# A nanobody on a bacterial helix-turn-helix regulator

## The surface the binder covers

The binder sat on a patch where a helix meets a short run of strand. On the helix, the patch offered Gln53, Gln58, Arg61, Glu64 and Glu65. Beyond the turn at Gly67 came Leu70, Arg71, Thr72 and Gln73, with Leu75 and Pro87 at the edges. Charge of both signs therefore lay close to greasy ground.

The target is a bacterial helix-turn-helix transcriptional regulator, a member of a broad class of DNA-binding proteins. Structures and outcomes alike were computed, not measured: the binding effects are plausible, but they are only predictions.

Target sequence: MKTDQAPAPTLTCPIELALLVMGDKWKVVILRELFRTTRRFNELMRRLKPISQKMLAQQLRSMEEDGLVLRTQYLEIPPRVEYTLTPFGRSLGPVLAAMGEWGIQSQEKLAHRYPSSVNAPYMKAAMDDLRNP

The binder is a nanobody, numbered here by simple count along its chain.

Starting design, the first baseline: QVQLVESGGGLVQAGGSLRLSCAASGFTVSTHAMHWYRQAPGKEREWVAAIFPRSSLTHYADSVKGRFTISRDNAKNTVYLQMNSLKPEDTAVYYCNVGILGPSGKMIDYWGQGTQVTVSA

Co-folded model of the target and the binder:
Amino acid sequence: MKTDQAPAPTLTCPIELALLVMGDKWKVVILRELFRTTRRFNELMRRLKPISQKMLAQQLRSMEEDGLVLRTQYLEIPPRVEYTLTPFGRSLGPVLAAMGEWGIQSQEKLAHRYPSSVNAPYMKAAMDDLRNP
Amino acid sequence: QVQLVESGGGLVQAGGSLRLSCAASGFTVSTHAMHWYRQAPGKEREWVAAIFPRSSLTHYADSVKGRFTISRDNAKNTVYLQMNSLKPEDTAVYYCNVGILGPSGKMIDYWGQGTQVTVSA
Repeated sequence: MKTDQAPAPTLTCPIELALLVMGDKWKVVILRELFRTTRRFNELMRRLKPISQKMLAQQLRSMEEDGLVLRTQYLEIPPRVEYTLTPFGRSLGPVLAAMGEWGIQSQEKLAHRYPSSVNAPYMKAAMDDLRNP
Repeated sequence: QVQLVESGGGLVQAGGSLRLSCAASGFTVSTHAMHWYRQAPGKEREWVAAIFPRSSLTHYADSVKGRFTISRDNAKNTVYLQMNSLKPEDTAVYYCNVGILGPSGKMIDYWGQGTQVTVSA
């Protein structure tokens, strides 16, 4: 007897929505970089090594499709493409700040499983920027 | 093949309105971020407005916010720019734009030919 598949569940937890739009590690670090300033594609490539060009383009397109990122082209030679956060994208700032603060406070407890070279003073400054969009 | 064709430009007095159209072929407008840009004589092309896929989420340059509205008609595969309260400084060639992720993993930008908007004082 074939059982009918239940309807796809609606999101019952608001946190699941946030995970849908930012739950990839590359999206989180892209958001962090764009909170600091508008970035060109090649600048993001350099700052986010070892990300591939294809992966970065895919992630940026996905974030543009979700309305988090604005991609703007300026006609010069070669063309300059810039990425900036929309107001909707910047509304994720407090969420990223909370995640980062928890990570810093929890680093020692998790070092056995997740060795880290986190530079805490640098990350503190970056998180203050996220809190004050 | 991807094509964008703008239309609806013209001469209008300050305070007037125009609606620009961007007919698209070779891709589906509802699944891509669609943009309007403009270029006044002797100036760089500047971004004007965007409409994001899957929703009515839109974003505007500060210089046009409140006066211009971007929209799309999925059945006609067309994007519009409703321009109200036009000012002489809105005089420019208006271009429709889409970035499409190519098979090489690079974004490829496509542009229409542009449509002239002239706003007389």

In the starting model, framework residues Tyr37, Arg45, Trp47 and Trp111 covered the strand side. CDR2 lay over Glu64, Glu65 and Gly67, and CDR3 ran from Gln53 and Gln58 to Arg71.

## CDR1 and CDR2 by the acidic helix, CDR3 by Arg71

The first design combined threonine 31 to glutamine, phenylalanine 52 to tyrosine and aspartate 109 to glycine. In the baseline, the backbone of Thr31 hydrogen-bonded to target Arg61, Phe52 lay against Glu64 and Gly67, and Asp109 formed a salt bridge with Arg71 while touching Gln73. For this variant, the predicted change in affinity was a large loss, so the baseline stood. The model gave no reliable placement for the new residues. Glycine has no charge to offer Arg71, which may have contributed.

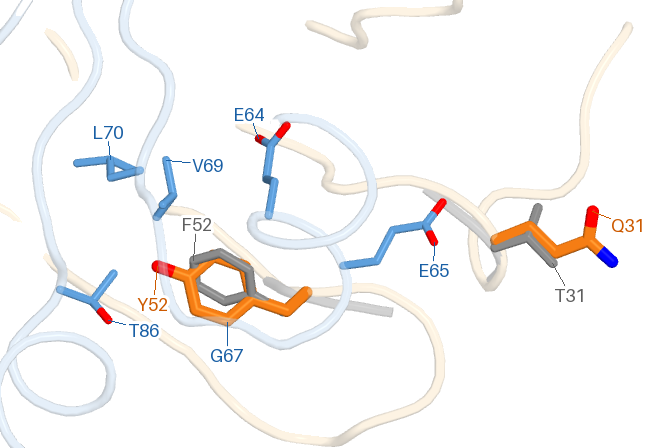
Phenylalanine 52 to tyrosine and threonine 31 to glutamine, laid onto the earlier design's pose, with old side chains gray, new ones orange and target residues including Glu64, Glu65 and Gly67 blue. Dashes in these pictures mark polar contacts in a single prediction; the text counts only contacts that most of the models share.

The second design carried phenylalanine 52 to isoleucine, leucine 101 to phenylalanine and methionine 107 to glutamate. Phe52 kept its place over Glu64 and Gly67, Leu101 rested on Gln58, and Met107 lay along Arg71. What these changes produced, where the target is concerned, was much weaker predicted binding, and the baseline was kept. No dependable contacts could be read from the model. One possible factor is the loss of the aromatic ring at position 52.

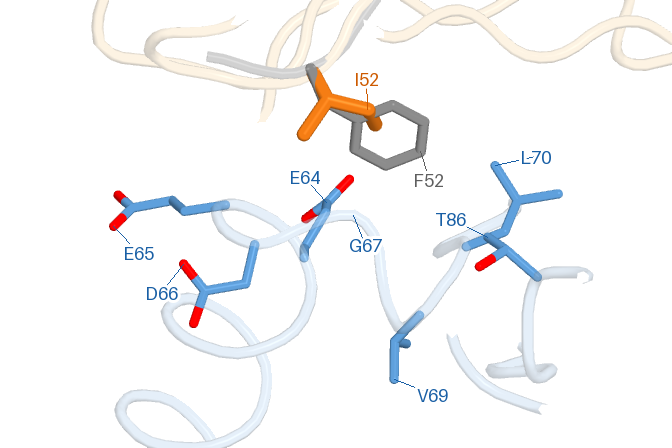
Phenylalanine 52 to isoleucine, laid onto the earlier design's pose, near target residues Glu64, Glu65, Gly67 and Thr86.

The third design brought leucine 57 to valine, glycine 99 to glutamine and leucine 101 to aspartate. Leu57 had touched Gly67, Gly99 had only grazed Arg71, and Leu101 had covered Gln58. In this model, the changes appeared to leave the binder far worse at binding the target, and the starting design remained the baseline. The new side chains had no trustworthy position. Aspartate replaced a greasy side chain with a charged one, a plausible part of the loss.

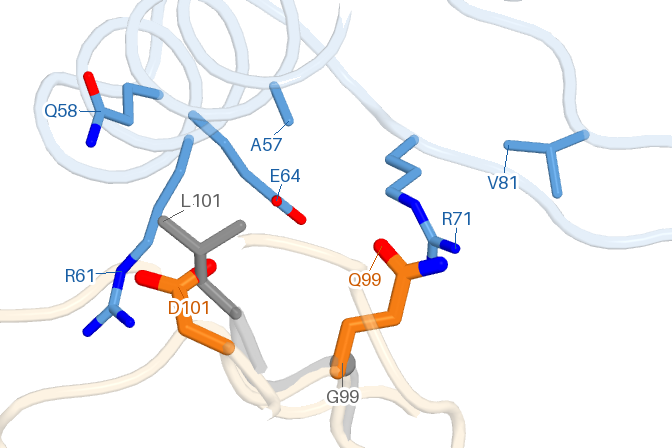
Leucine 101 to aspartate and glycine 99 to glutamine, laid onto the earlier design's pose, near target residues Gln58, Arg61 and Arg71.

## The tip of CDR2 and the far end of CDR3

The fourth design joined serine 55 to valine, lysine 106 to serine and methionine 107 to isoleucine. Ser55 had no steady contact with the target, Lys106 lay against Gln53, and Met107 against Arg71. The predicted affinity change was a large gain, and this design became the baseline. Val55 now met Asp66, Ile107 held the Arg71 contact, and Ser106 kept only a light touch on Gln53. Arg54 added a backbone-to-backbone hydrogen bond with Glu65 and contact with Asp66, while Thr31 lost its bond to Arg61. The extra CDR2 contact probably helped, but the three changes cannot be separated.

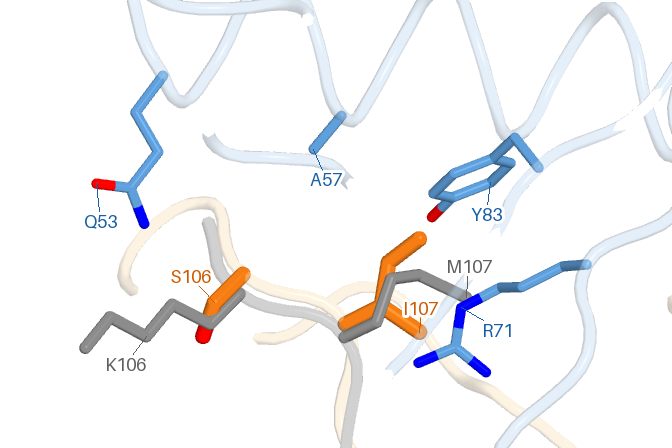
Methionine 107 to isoleucine and lysine 106 to serine, near target residues Gln53, Ala57 and Arg71.

The fifth design, built on that baseline, had valine 55 to proline, leucine 101 to isoleucine and isoleucine 107 to glutamate. Val55 touched Asp66, Leu101 now lay on Arg61, and Ile107 on Arg71. Where the target is concerned, the changes produced much weaker predicted binding, so the fourth design stayed the baseline. Pro55 found no steady partner, Ile101 stayed on Arg61, and Arg54 lost its salt bridge with Glu65. Glu107 did pair with Arg71, but it also came close to Glu64, whose like charge may have offset the benefit.

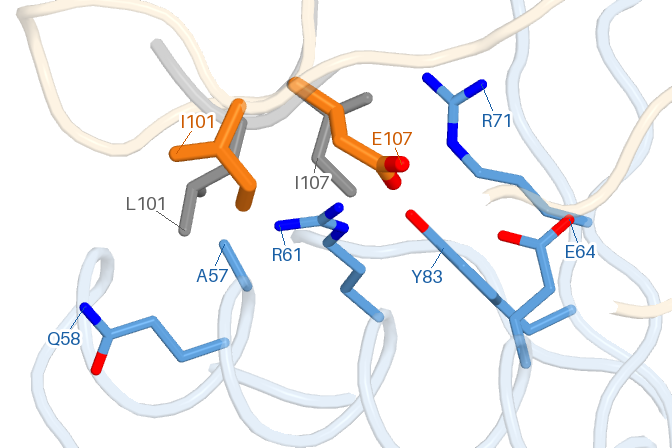
Isoleucine 107 to glutamate and leucine 101 to isoleucine, near target residues Arg61, Glu64 and Arg71.

The sixth design held threonine 31 to leucine, phenylalanine 52 to tyrosine and glycine 99 to serine. Thr31 made slight contact with Arg61 and Glu65, Phe52 lay against Glu64, Gly67 and Thr86, and Gly99 skimmed Arg71. In this model, the changes appeared to leave the binder plainly worse at binding the target, and the baseline did not move. Ser99 gained a backbone hydrogen bond to Arg61 and a side-chain one to Arg71. Against that, Tyr52 lost Thr86, Trp47 lost Thr72, and Arg54 lost its backbone bond and packing at Glu65. The new polar contacts apparently did not make up for these losses.

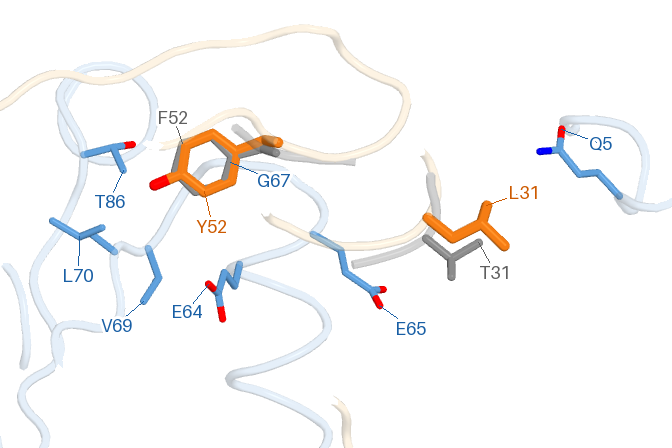
Phenylalanine 52 to tyrosine and threonine 31 to leucine, near target residues Gln5, Glu64, Glu65 and Thr86.

## CDR2 across Glu64, Gly67 and Thr86

The seventh design set proline 53 to glutamate, glycine 99 to leucine and leucine 101 to alanine. Pro53 lay on Glu65, Gly99 brushed Arg71, and Leu101 covered Arg61. The predicted affinity change was a large loss, and the fourth design was still the one to build on. The model could not place the altered loops with confidence. Glutamate at position 53 would put like charge near Glu65, which may have hurt.

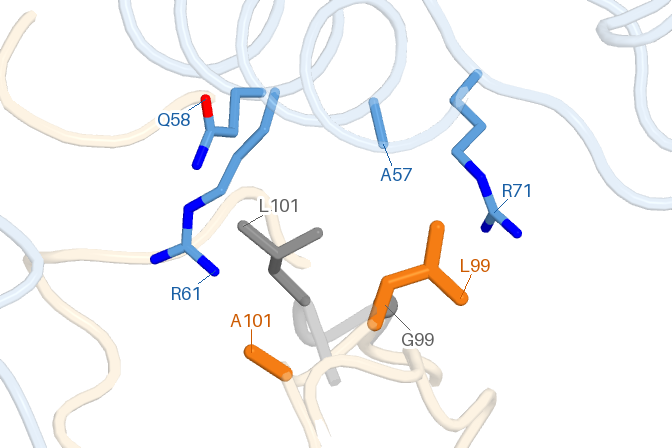
Glycine 99 to leucine and leucine 101 to alanine, laid onto the earlier design's pose, near target residues Gln58, Arg61 and Arg71.

The eighth design included phenylalanine 52 to valine, leucine 57 to isoleucine and serine 106 to glycine. Phe52 spanned Glu64, Gly67 and Thr86, Leu57 now met Phe88, and Ser106 touched Gln53 only lightly. These changes produced, by prediction, much weaker binding to the target, and the baseline was unchanged. The resulting interface was too uncertain to read. Valine is smaller than phenylalanine and has no ring, so poorer cover at position 52 is a reasonable suspicion.

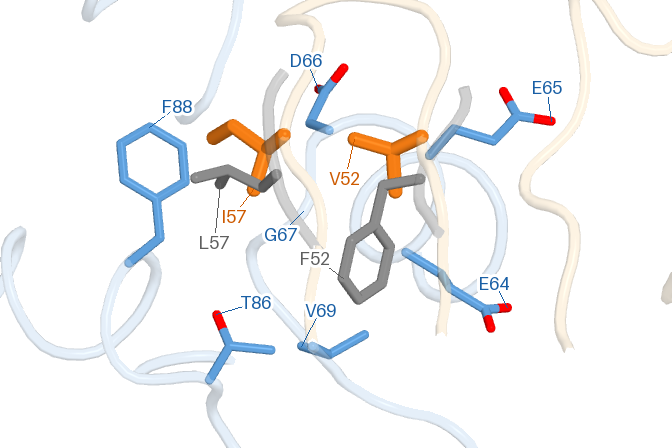
Phenylalanine 52 to valine and leucine 57 to isoleucine, near target residues Glu64, Gly67, Thr86 and Phe88.

The ninth design contained serine 30 to histidine, phenylalanine 52 to serine and aspartate 109 to leucine. Ser30 had no steady contact, Phe52 covered the same three residues as before, and Asp109 held its salt bridge with Arg71 beside Gln73. In this model, the binder appeared far worse at binding the target, and the baseline carried over. No firm contacts emerged. Leucine cannot supply the negative charge that had faced Arg71, a likely contributor.

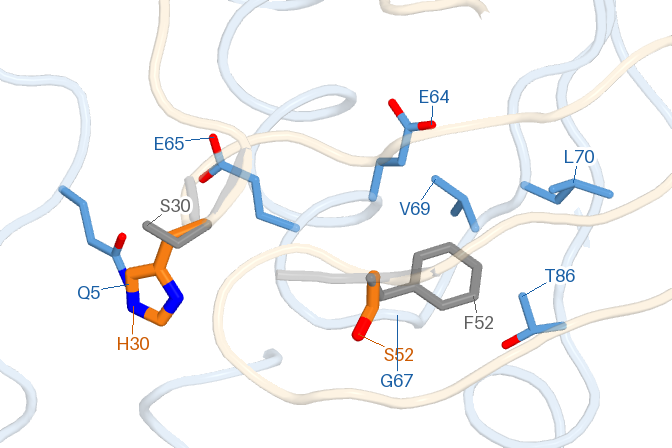
Phenylalanine 52 to serine and serine 30 to histidine, laid onto the earlier design's pose, near target residues Gln5, Glu64, Gly67 and Thr86.

## Position 55, Phe88 and Lys54

The tenth design put together valine 55 to leucine, glycine 105 to tyrosine and isoleucine 107 to proline. Val55 lay on Asp66, Gly105 lightly touched Gln53, Lys54 and Ala57, and Ile107 rested on Arg71. The predicted affinity change was a clear gain, and this design became the new baseline. Leu55 now met Phe88, Tyr105 covered Lys54, and Pro107 kept contact with Arg71, although His32 lost a hydrogen bond to Arg61. Greasy contact between Leu55 and Phe88 probably contributed; how much each change gave is unknown.

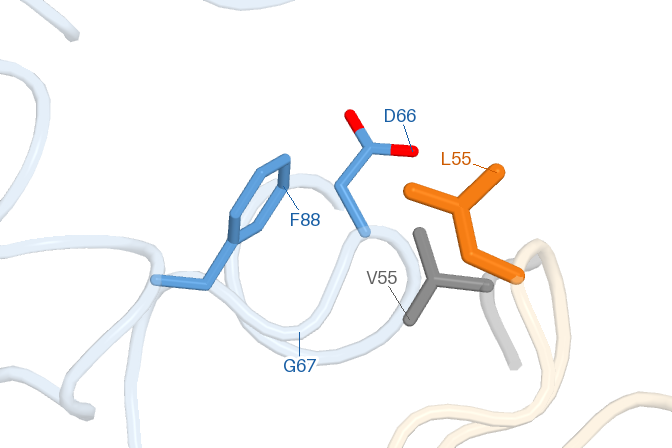
Valine 55 to leucine, near target residues Asp66, Gly67 and Phe88.

The eleventh design, made on the new baseline, featured leucine 55 to alanine, serine 104 to isoleucine and serine 106 to leucine. Leu55 lay against Phe88, Ser104 just reached Gln53, and Ser106 had no steady partner. Together they produced much weaker predicted binding to the target, and the tenth design remained the baseline. The modelled contacts were not reliable. Alanine has far less greasy surface to offer Phe88, which may explain part of the loss.

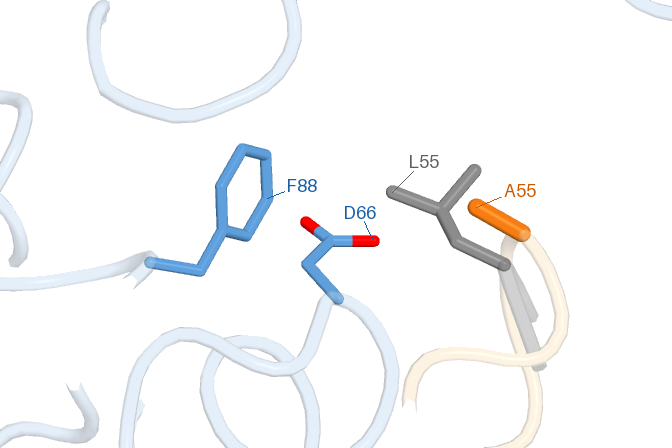
Leucine 55 to alanine, near target residues Asp66 and Phe88.

The twelfth design used phenylalanine 52 to leucine, leucine 101 to glutamate and serine 104 to glycine. Phe52 covered Glu64, Gly67 and Thr86, Leu101 lay on Arg61, and Ser104 touched Gln53 slightly. In this model, the changes appeared to leave the binder far worse at binding the target, so the baseline held. The new arrangement could not be trusted in detail. Leucine keeps the greasy character at position 52 but not the ring, which may matter here.

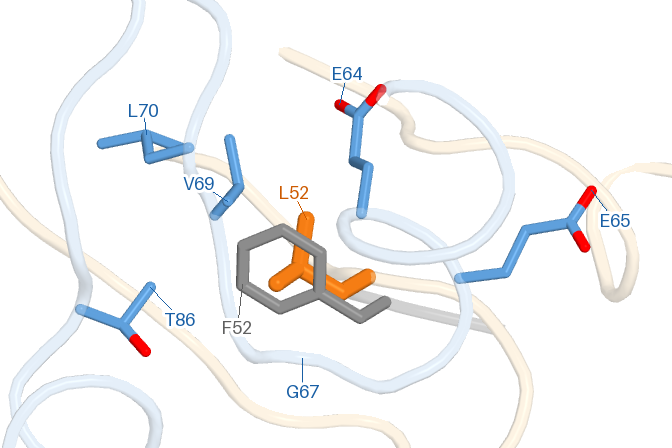
Phenylalanine 52 to leucine, near target residues Glu64, Glu65, Gly67 and Thr86.

The thirteenth design introduced proline 53 to arginine, tyrosine 105 to glutamate and serine 106 to threonine. Pro53 rested on Glu65, Tyr105 on Lys54, and Ser106 had no steady contact. The predicted affinity change was a large loss, leaving the baseline in place. Yet Arg53 formed a salt bridge and a backbone-to-backbone hydrogen bond with Glu65, Glu105 stayed on Lys54 and bonded to Gln58, and His32 bonded to Arg61. Leu55 lost Phe88 and Trp47 lost Thr72. The contacts do not fully explain so large a drop.

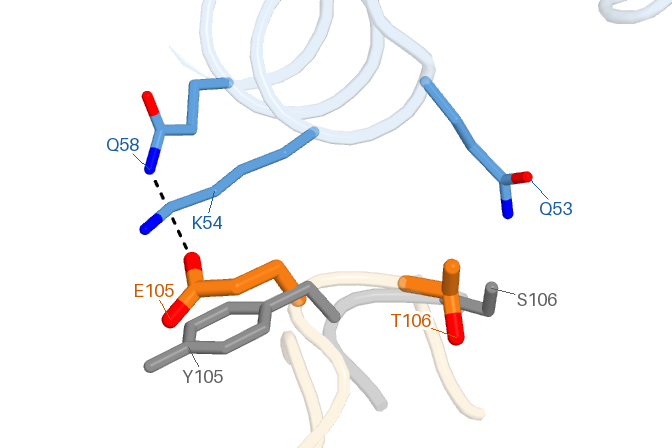
Tyrosine 105 to glutamate and serine 106 to threonine, near target residues Gln53, Lys54 and Gln58.

## Arg54, Leu57 and Asp109

The fourteenth design altered histidine 32 to serine, leucine 57 to tyrosine and aspartate 109 to alanine. His32 touched Arg61 lightly, Leu57 lay on Phe88, and Asp109 was paired with Arg71. Much weaker binding to the target was the predicted product, and the baseline was retained. Ser32 hydrogen-bonded to Arg61, and Tyr57 reached Gly67, Thr86 and Phe88, with a bond to the Phe88 backbone. Ala109 kept Gln73 but not the salt bridge, and Pro107 lost Arg71. The missing charge is the likeliest weakness.

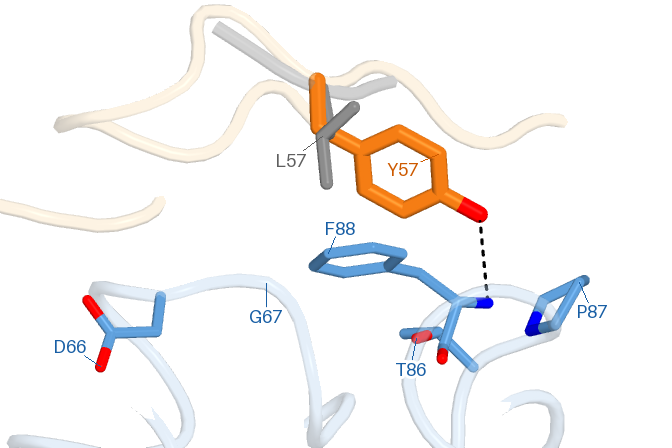
Leucine 57 to tyrosine, near target residues Gly67, Thr86, Pro87 and Phe88.

The fifteenth design tested alanine 33 to glutamine, asparagine 97 to tyrosine and serine 106 to aspartate. Ala33 sat against Glu64, Asn97 made marginal contact with Gln73, and Ser106 had no steady partner. In this model, the binder appeared far worse at binding the target, and the baseline persisted. The new side chains had no dependable position. Glutamine and tyrosine are both much larger than what they replaced, so crowding is possible.

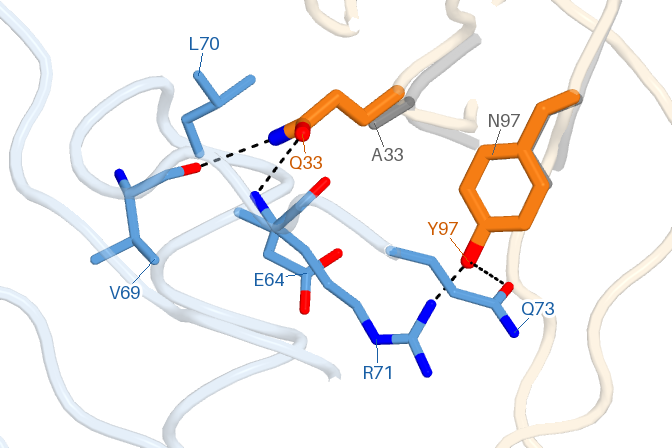
Alanine 33 to glutamine and asparagine 97 to tyrosine, near target residues Glu64, Arg71 and Gln73.

The sixteenth design paired threonine 31 to arginine with leucine 55 to tyrosine and aspartate 109 to glutamine. Thr31 touched Glu65 slightly, Leu55 lay on Phe88, and Asp109 bridged to Arg71. The predicted affinity change was a large loss, and the baseline was not replaced. Nothing definite could be said of the new contacts. Glutamine is polar but uncharged, so it could not restore the ionic pair with Arg71.

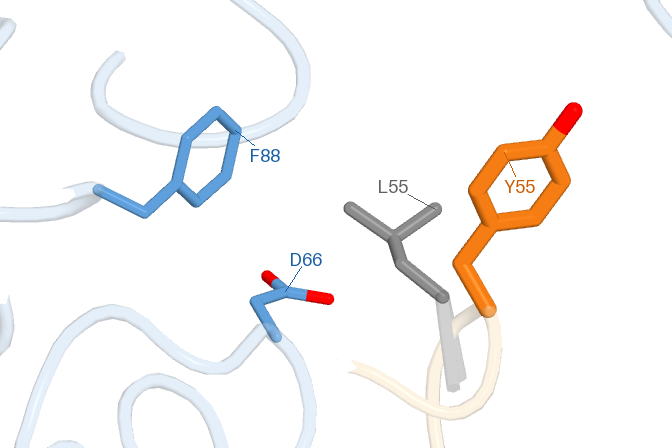
Leucine 55 to tyrosine, laid onto the earlier design's pose, near target residues Asp66 and Phe88.

The seventeenth design changed arginine 54 to threonine, leucine 57 to tyrosine and tyrosine 105 to serine. Arg54 formed salt bridges with Glu65 and Asp66, Leu57 lay on Phe88, and Tyr105 on Lys54. For the target, these changes produced much weaker predicted binding, and the tenth design stayed the baseline. Thr54 kept the backbone bond to Glu65 and bonded to Asp66, while Tyr57 again bonded to the Phe88 backbone. Ser105 still touched Lys54, but Leu55 lost Phe88. Threonine carries no charge to match the two acids, a probable cost.

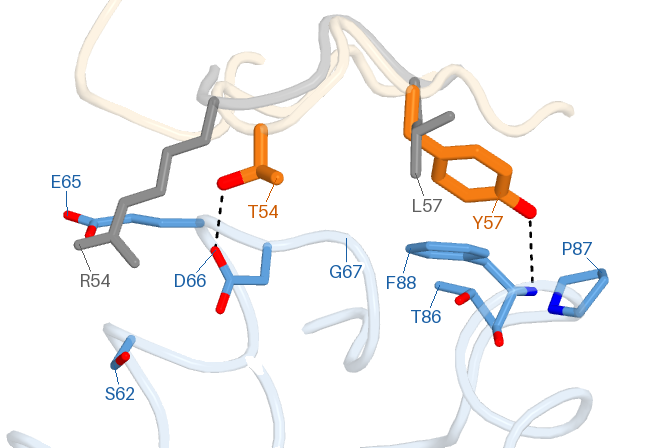
Arginine 54 to threonine and leucine 57 to tyrosine, near target residues Glu65, Asp66, Thr86 and Phe88.

## What this target wants from a binder

The best design overall was the tenth, predicted to bind far better than the start. It differed by serine 55 to leucine, glycine 105 to tyrosine, lysine 106 to serine and methionine 107 to proline.

Best design: QVQLVESGGGLVQAGGSLRLSCAASGFTVSTHAMHWYRQAPGKEREWVAAIFPRLSLTHYADSVKGRFTISRDNAKNTVYLQMNSLKPEDTAVYYCNVGILGPSYSPIDYWGQGTQVTVSA

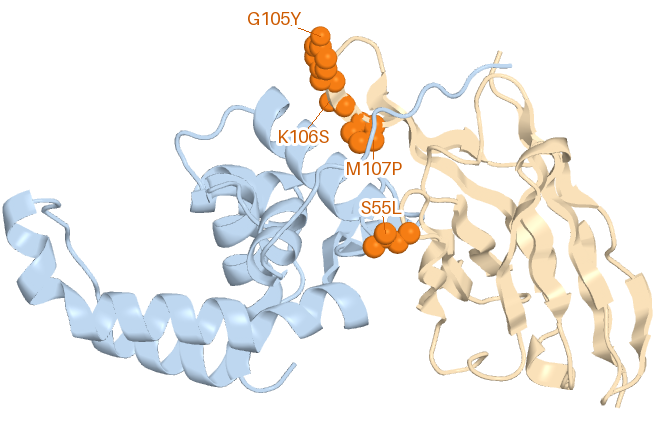
The whole final complex, with the target pale blue, the binder pale orange and the side chains that differ from the start shown as orange spheres.

Changes always came in threes, so these lessons are what the predictions favor, not proven rules. Opposite Arg71, they favor an acid at position 109: glycine, leucine, alanine and glutamine all came with large losses. Opposite Glu65 and Asp66, they favor arginine at 54, though only threonine was tried instead.

Over Glu64, Gly67 and Thr86, phenylalanine at 52 looks best; every replacement accompanied a loss, the mildest in a design with tyrosine. Near Phe88, position 55 favors a mid-sized greasy side chain. Valine and then leucine came with gains, while proline, alanine and tyrosine came with losses. Leucine also seems worth keeping at 57 and 101, where no substitute fared well.

At 107, isoleucine and proline appeared in the improved designs, whereas glutamate came with large losses both times, even when it paired with Arg71. Tyrosine at 105 suits Lys54 better, by prediction, than glutamate or serine did. Small serine at 106 is a sensible default, and proline 53 and alanine 33 are best left alone. The main things to avoid are removing the charges at 54 and 109, trimming the greasy cover of CDR2, and assuming that a new hydrogen bond or salt bridge will pay for contacts lost elsewhere.